Q: How can a small helical protein grip a surface where greasy side chains lie among arginines and lysines? The target is the ribonuclease VapC from Methylopila, and the minibinder has 65 residues.

Target: MALRAYLDANALIRAVEADDPVAMGVRSLLATRHAAPVSSELTLAEVLVVPLRRAQADPSDPMARVWRSTYEALFRKAGTIDAVPVSAELLLRAAELRAEHRSLRLPDAIHLATCLSARCDVIITQDGGLLRAASAYLPTCSLIESELTALFEKAVTRP

Starting binder: MKKRKLTEEEKKQIFKNMKYLIKLFGKRFFNSNFKDPKELEKIFKDTIEDIEELLEVYEEHSKKR

Structure prediction before any mutation:
């Protein structure tokens, strides 16, 4: 069984727009057959903001076009990431999570609610508030090279 | 309008993303169940389109023959 790993917008932005060891670690998790990446349809909207702003500022900006194309490939239906729709039921659960966790902002609450409803095995994020709230419910992985490496090894050794 | 030349960092980014798309193709291909030839055709066509888009950006900004 593949490891169901939830990634928020910042994790995906790091994978697509950066090329440091952390970015390489996230990309490896997205690419291995031993992981089943999950996110939200909200995440697509979040990751596209910078490419769209760059294109509005400069219609010929090469990186705007490259990054947008890469995100669209990742979110392609039946592709790499299982992007869960944001339903009214899920928004209610996000509100309940926010009420319980004072530092949890709405986008992060939607990510956590989505992660839980999709029964993910781990949530991957750099956001401290989301990491703290999520730790009450499931294993977490921050955007730290050693943590990502350990998660990758766990994924490839799963029975 | 004439397109500006790519910086060295931008070239590296484009090639990094191309390599990444190829890795994603590998995952989709080896995870496919091969029970539907239309699924295989879509995986190949999607990947070709994705790579062609990035290559087009590189060529349009390079003016290389």
């Amino acid at each position: 069984m593949a490891l169901r790993a939830y990634l928020d917008a910042n994790a995906l932005i790091r994978a697509v727009e950066a090329d440091d060891p952390v970015a390489m670690g996230v990309r490896s998790l997205l690419a291995t057959r031993h992981a089943a990446p999950v996110s939200s349809e909200l995440t697509l909207a979040e990751v596209l903001v910078v490419p769209l702003r760059r294109a509005q500022a400069d219609p010929s900006d090469p990186m705007a076009r490259v990054w947008r194309s890469t995100y669209e490939a990742l979110f392609r239906k039946a592709g790499t990431i299982d992007a869960v729709p944001v339903s009214a039921e899920l928004l209610l659960r996000a509100a309940e999570l926010r009420a319980e966790h004072r530092s949890l902002r709405l986008p992060d609450a939607i990510h956590l609610a989505t992660c839980l409803s999709a029964r993910c095995d781990v949530i991957i994020t750099q956001d401290g508030g989301l990491l703290r709230a999520a730790s009450a419910y499931l294993p977490t992985c921050s955007l730290i090279e050693s943590e990502l490496t350990a998660l990758f090894e766990k994924a490839v050794t799963r029975p | 309008m004439k397109k500006r030349k790519l910086t060295e960092e931008e070239k590296k980014q484009i090639f990094k993303n191309m390599k990444y798309l190829i890795k994603l193709f590998g995952k989709r291909f080896f995870n496919s169940n091969f029970k539907d030839p239309k699924e295989l055709e879509k995986i190949f066509k999607d990947t070709i389109e994705d790579i062609e888009e990035l290559l087009e950006v590189y060529e349009e900004h390079s003016k290389k023959r």

A: It must cover nonpolar patches while accommodating the charges around them, here using two helices. All structures and outcomes that follow are computed, not measured.

Q: The first step is I14M/N17S. In the binder's first helix, I14 and N17 rest on target V66, and N17 hydrogen-bonds to target T70. What happens?

A: Predicted binding is weaker, so the starting design remains the current lead. M14 keeps V66, but S17 only grazes V66 and T70. Serine may be too short to fill this space, though methionine could also contribute.

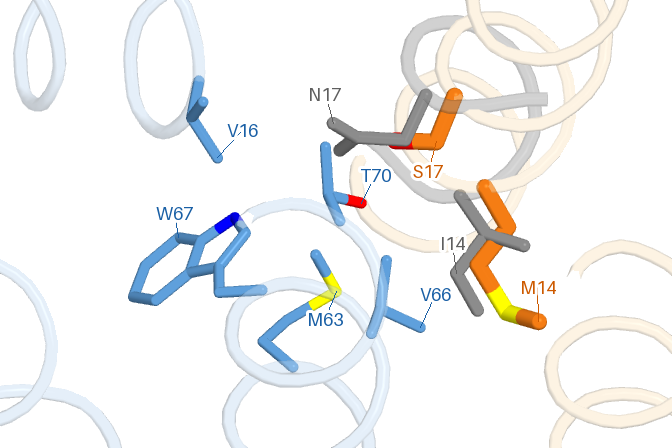
I14M/N17S near target V66 and T70, with old side chains gray, new ones orange and target residues blue. Each close-up shows one of several predicted models, with close polar atoms joined by dashes; only those that persist from model to model count as bonds in the text.

Q: What about D46N/D50S, in the second helix? Both aspartates form salt bridges with target R76.

A: The modelled interface improves, and this becomes the current lead. N46 hydrogen-bonds to the backbone of target K77, S50 brushes target A73 and K77, and binder F25 settles against target A73, K77 and A78. Neutral side chains may let the helices seat better, outweighing the lost salt bridges.

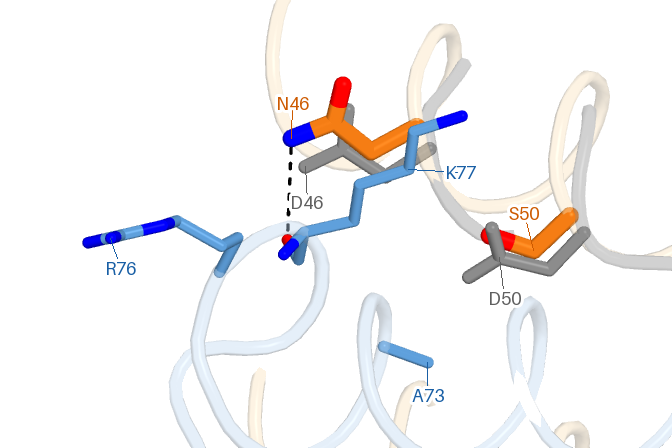
D46N/D50S beside target A73, R76 and K77.

Q: With those carried forward, take S50W/V57K. S50 lightly touches target A73 and K77; V57 lies against target P62, R65 and V66.

A: The predicted loss is large, with no reliable pose. Tryptophan may crowd a narrow gap, and lysine would bring positive charge beside R65.

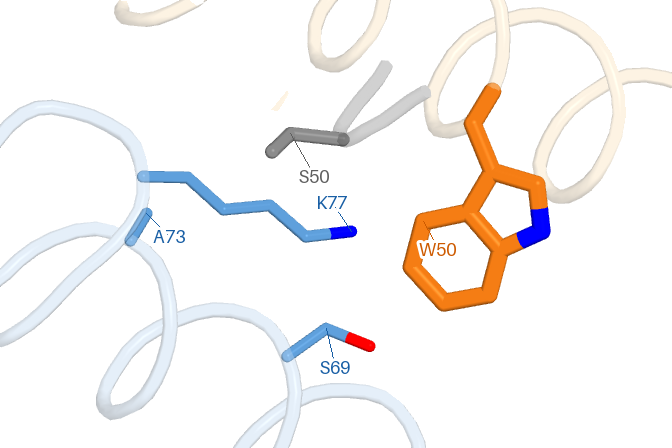
S50W laid onto the earlier design's pose, near target S69, A73 and K77.

Q: And F25P/R28G? F25 covers target A73, K77 and A78, and R28 also contacts A78.

A: Predicted binding is much weaker, and the binder's placement is uncertain. Proline and glycine both tend to destabilize helices, so the damage may go beyond losing the ring.

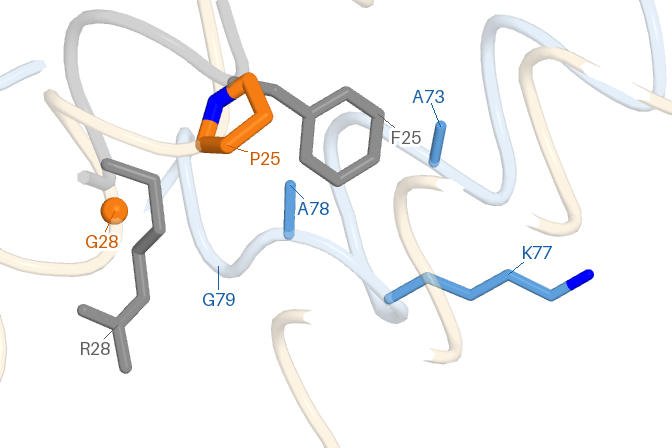
F25P/R28G near target A73, K77 and A78.

Q: How does E53L/L54I fare? E53 hydrogen-bonds to target S69, and L54 sits on target V66.

A: The modelled interface deteriorates sharply. Both replacements make only glancing contacts. Leucine cannot supply the hydrogen bond, and isoleucine, branching nearer the backbone, may fit V66 less well.

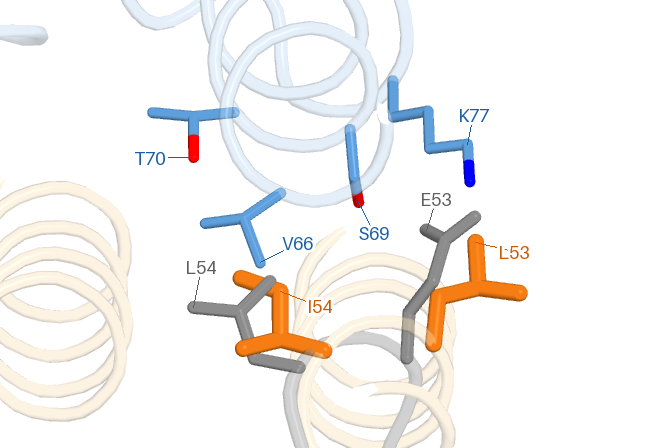
E53L/L54I with target V66, S69, T70 and K77.

Q: Next is K27M/N46A. K27 hydrogen-bonds to the target backbone at L30, T32 and A35, as N46 does at K77.

A: That gives a predicted loss. M27 leans on target R33 and A46 on K77, but those hydrogen bonds vanish. Neither side chain can donate to a backbone carbonyl, which probably matters.

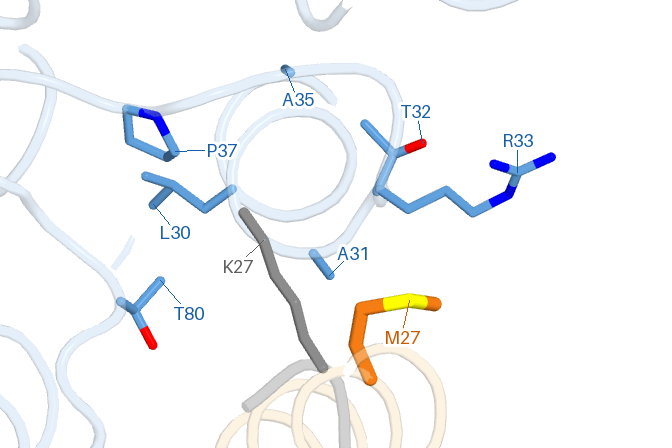
K27M near target L30, T32, R33 and A35.

Q: What of K16H/L24M? K16 hydrogen-bonds to the backbone of target V16 and A18, while L24 contacts target L74 and T80.

A: Predicted binding weakens. H16 bonds to target D19 instead, and M24 extends to target L30 and A31. Binder N17 and N46 lose hydrogen bonds to the target, so the longer methionine may be nudging the helices out of place.

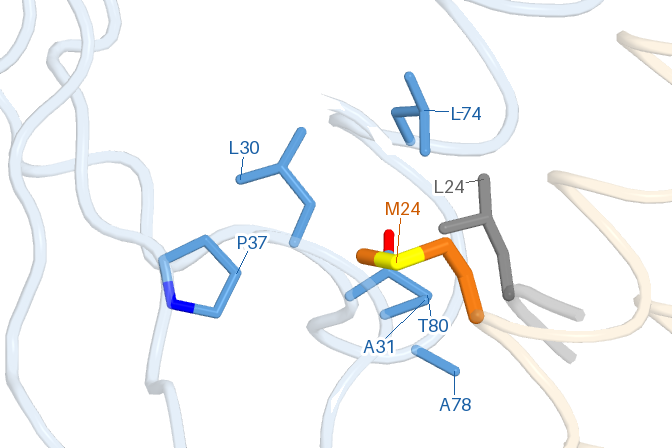
L24M among target L30, A31, L74 and T80.

Q: Consider K27E/E49Y. K27 binds the target backbone around T32, and E49 pairs with target K77.

A: A large predicted loss follows, without a trustworthy pose. Glutamate would point negative charge at carbonyl oxygens, and tyrosine gives up a salt bridge; either could be responsible.

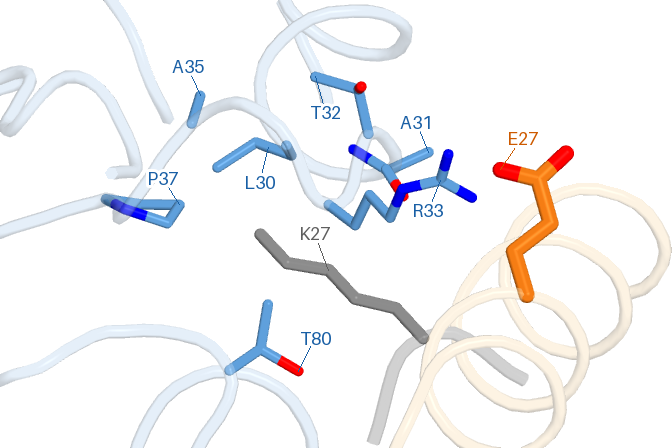
K27E near target L30, T32 and A35.

Q: What does K23R/V57D do? K23 just reaches target A31, and V57 covers target P62, R65 and V66.

A: Predicted binding falls steeply, and no dependable pose emerges. Despite the nearby arginine, position 57 faces largely nonpolar atoms, where shielding aspartate from water is probably costly. K23R's share is unknown.

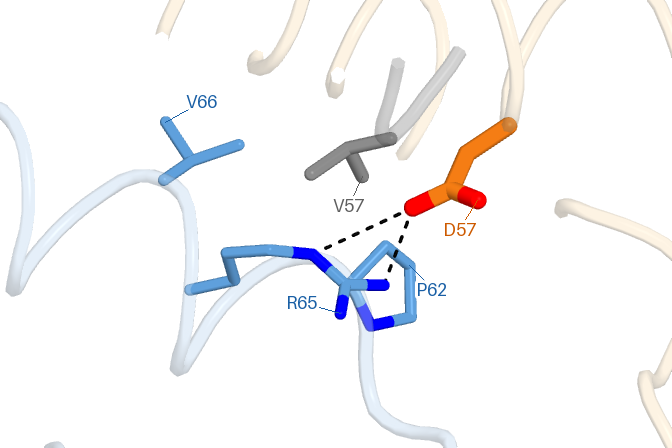
V57D beside target P62, R65 and V66.

Q: And Y20R/L54D? Y20 lies on target R27 and L30, and L54 on target V66.

A: This is a heavy predicted loss, with the docking left in doubt. Both mutations put charge against greasy surface, and arginine might also be repelled by target R27.

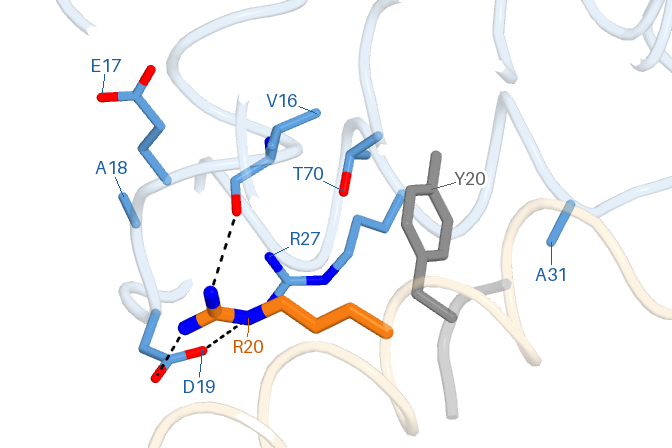
Y20R near target V16, R27 and T70.

Q: Take R4F/K27H. R4, in the binder's opening loop, touches target P62; K27 bonds to the target backbone at L30, T32 and A35.

A: The modelled interface deteriorates badly. F4 still touches P62, while H27 trades lysine's bonds for the backbone of target A31. Histidine probably lacks the reach and charge this spot favors.

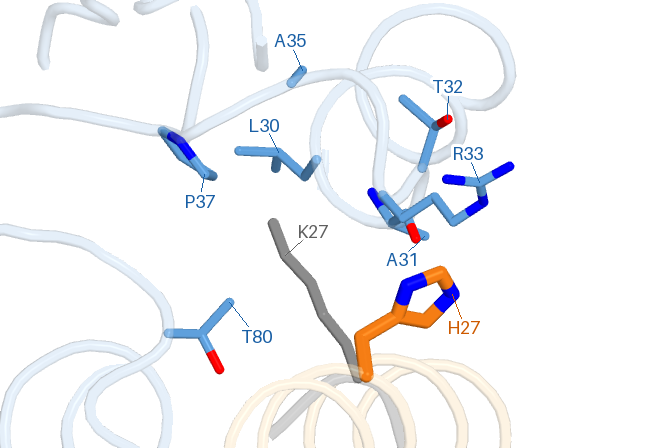
K27H near target L30, A31, T32 and A35.

Q: How about K3T/S50I? K3 contacts target S60, near R65, and S50 skims target A73 and K77.

A: Predicted binding is far weaker. T3 has no steady partner. I50 presses on A73 and K77, but binder F25 loses A73 and binder L24 loses target L74. As with tryptophan, added bulk may disturb the seating.

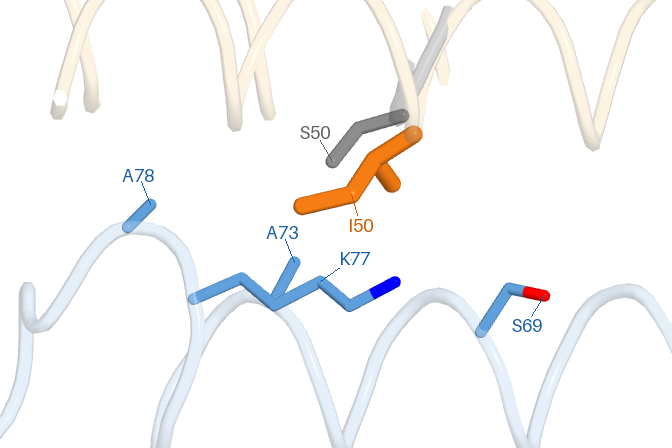
S50I against target A73 and K77.

Q: What comes of E10K/N46Q? E10 rests on target M63, and N46 bonds to the backbone of target K77.

A: A large predicted loss results. K10 keeps M63 but sits near the like charge of target R54, and Q46 touches K77 without the hydrogen bond. Repulsion and glutamine's extra length are both plausible causes.

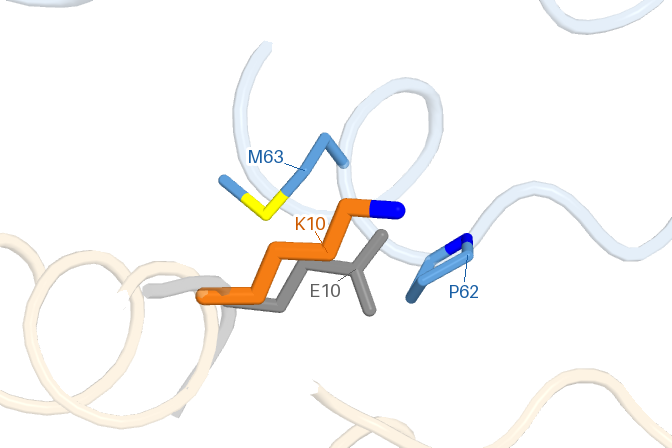
E10K beside target P62 and M63.

Q: Now Y20W/V57F. Y20 contacts target R27 and L30; V57 contacts target P62, R65 and V66.

A: The modelled interface deteriorates greatly. Yet W20 adds target A15, V16 and L74 and bonds to R27's backbone, while F57 keeps valine's partners. The larger rings may displace their neighbors, since binder L24 loses L74. More contacts need not mean a better fit.

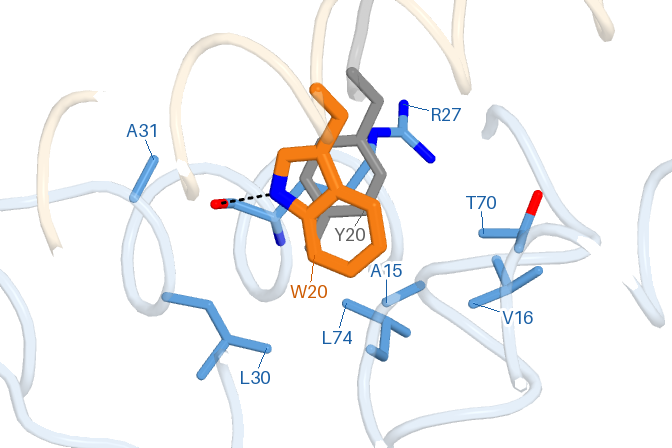
Y20W among target A15, V16, R27, L30 and L74.

Q: And Y20F/F30E? Y20 sits on target R27 and L30, and binder F30 has no consistent target contact.

A: Predicted binding is stronger, making this the current lead. F20 keeps tyrosine's partners and adds target T70 and L74, while E30 grazes target R33. Dropping the hydroxyl may let the ring nestle deeper, and glutamate may complement the arginine; their contributions cannot be separated.

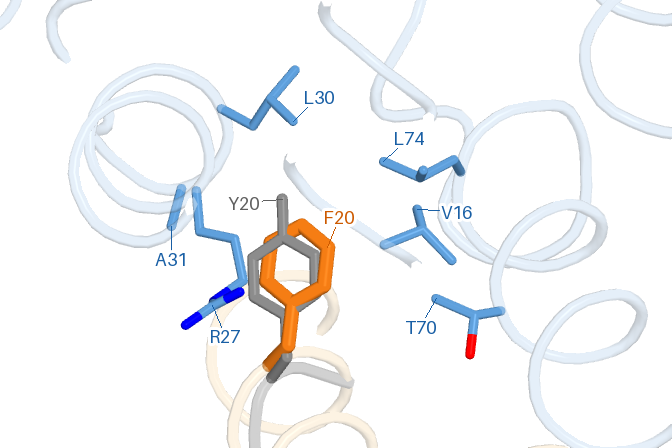
Y20F among target R27, L30, T70 and L74.

Q: Building on that, what about I14Y/F20Q? I14 touches target V66, and F20 spans target R27, L30, T70 and L74.

A: It brings a major predicted loss. Y14 retains V66, but Q20 holds only R27. Glutamine probably leaves the nonpolar pocket poorly filled, though tyrosine's bulk may also hurt.

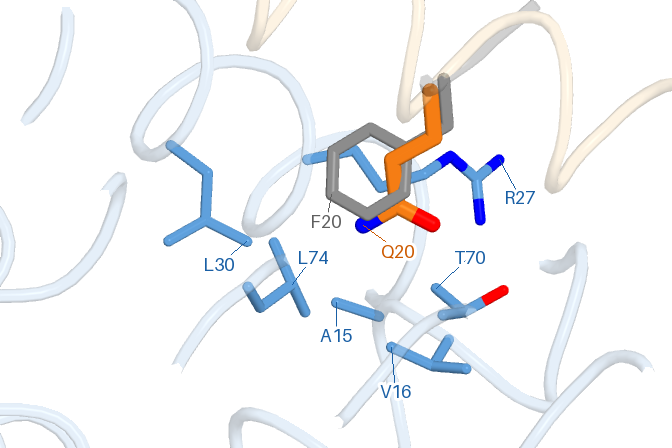
F20Q near target R27, L30, T70 and L74.

Q: What happens with I14V/N17L? Both original residues touch target V66, and N17 hydrogen-bonds to target T70 and the backbone of target V16.

A: Predicted binding is about the same, and the current lead stays. V14 adds target M63, while L17 loosely touches target V16, V66, W67 and T70. Asparagine's bonds seem replaceable here, perhaps because leucine, unlike serine, fills similar space.

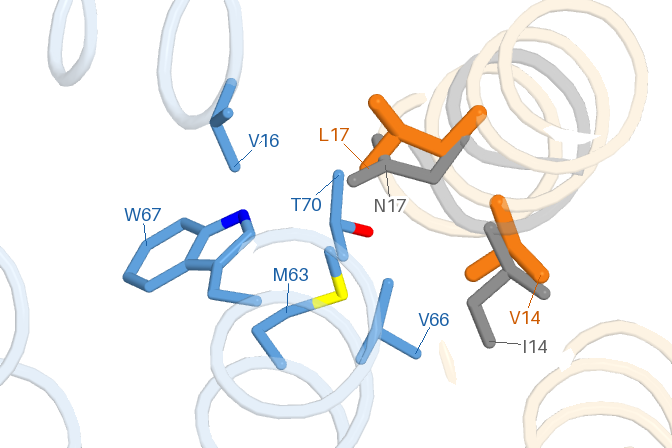
I14V/N17L near target M63, V66, W67 and T70.

Q: And K16N/L24V? K16 bonds to the backbone of target V16 and A18, near target R27; L24 contacts target L30, L74 and T80.

A: The modelled interface is essentially level, so neither mutation is kept. N16 hydrogen-bonds to target D19, and V24 touches target A31 and L74. Removing charge near R27 may offset the lost contacts.

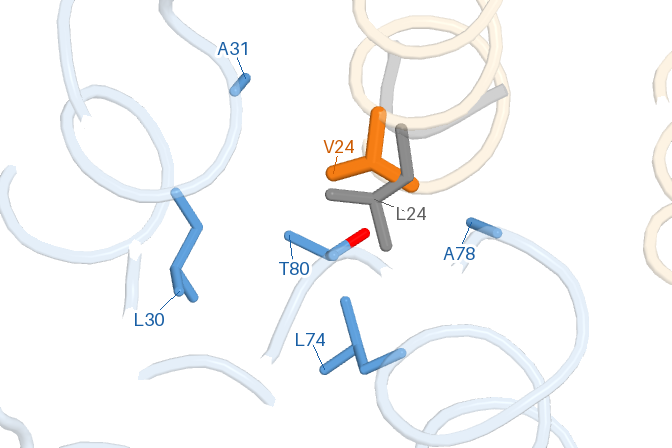
L24V near target L30, A31, L74 and T80.

Q: Which design is best overall?

A: The one carrying Y20F/F30E/D46N/D50S, a large predicted gain over the start, with a confidently modelled interface.

Final binder: MKKRKLTEEEKKQIFKNMKFLIKLFGKRFENSNFKDPKELEKIFKNTIESIEELLEVYEEHSKKR

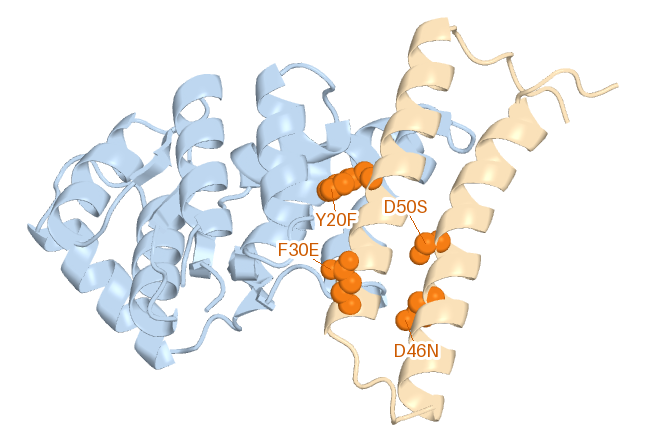
The final complex, with the target pale blue, the binder pale orange and side chains that differ from the start as orange spheres.

Q: What does this target want from a binder?

A: The predictions favor well-fitted nonpolar side chains: binder F20 and L24 over target L30 and L74, F25 by target A73, and L54 and V57 over target V66. Around these, they favor binder K27 and N46 bonding to the target backbone, a small residue at 50, and glutamates at 49 and 53 facing target K77. Binder positions 14, 16, 17 and 24 tolerate some substitutions.

Because mutations come in pairs, individual preferences remain inferences. The predictions argue against charge at binder positions 20, 54 and 57, added bulk at 20, 50 and 57, helix breakers at 25 and 28, and replacing K27 or N46 with side chains that cannot keep their backbone bonds.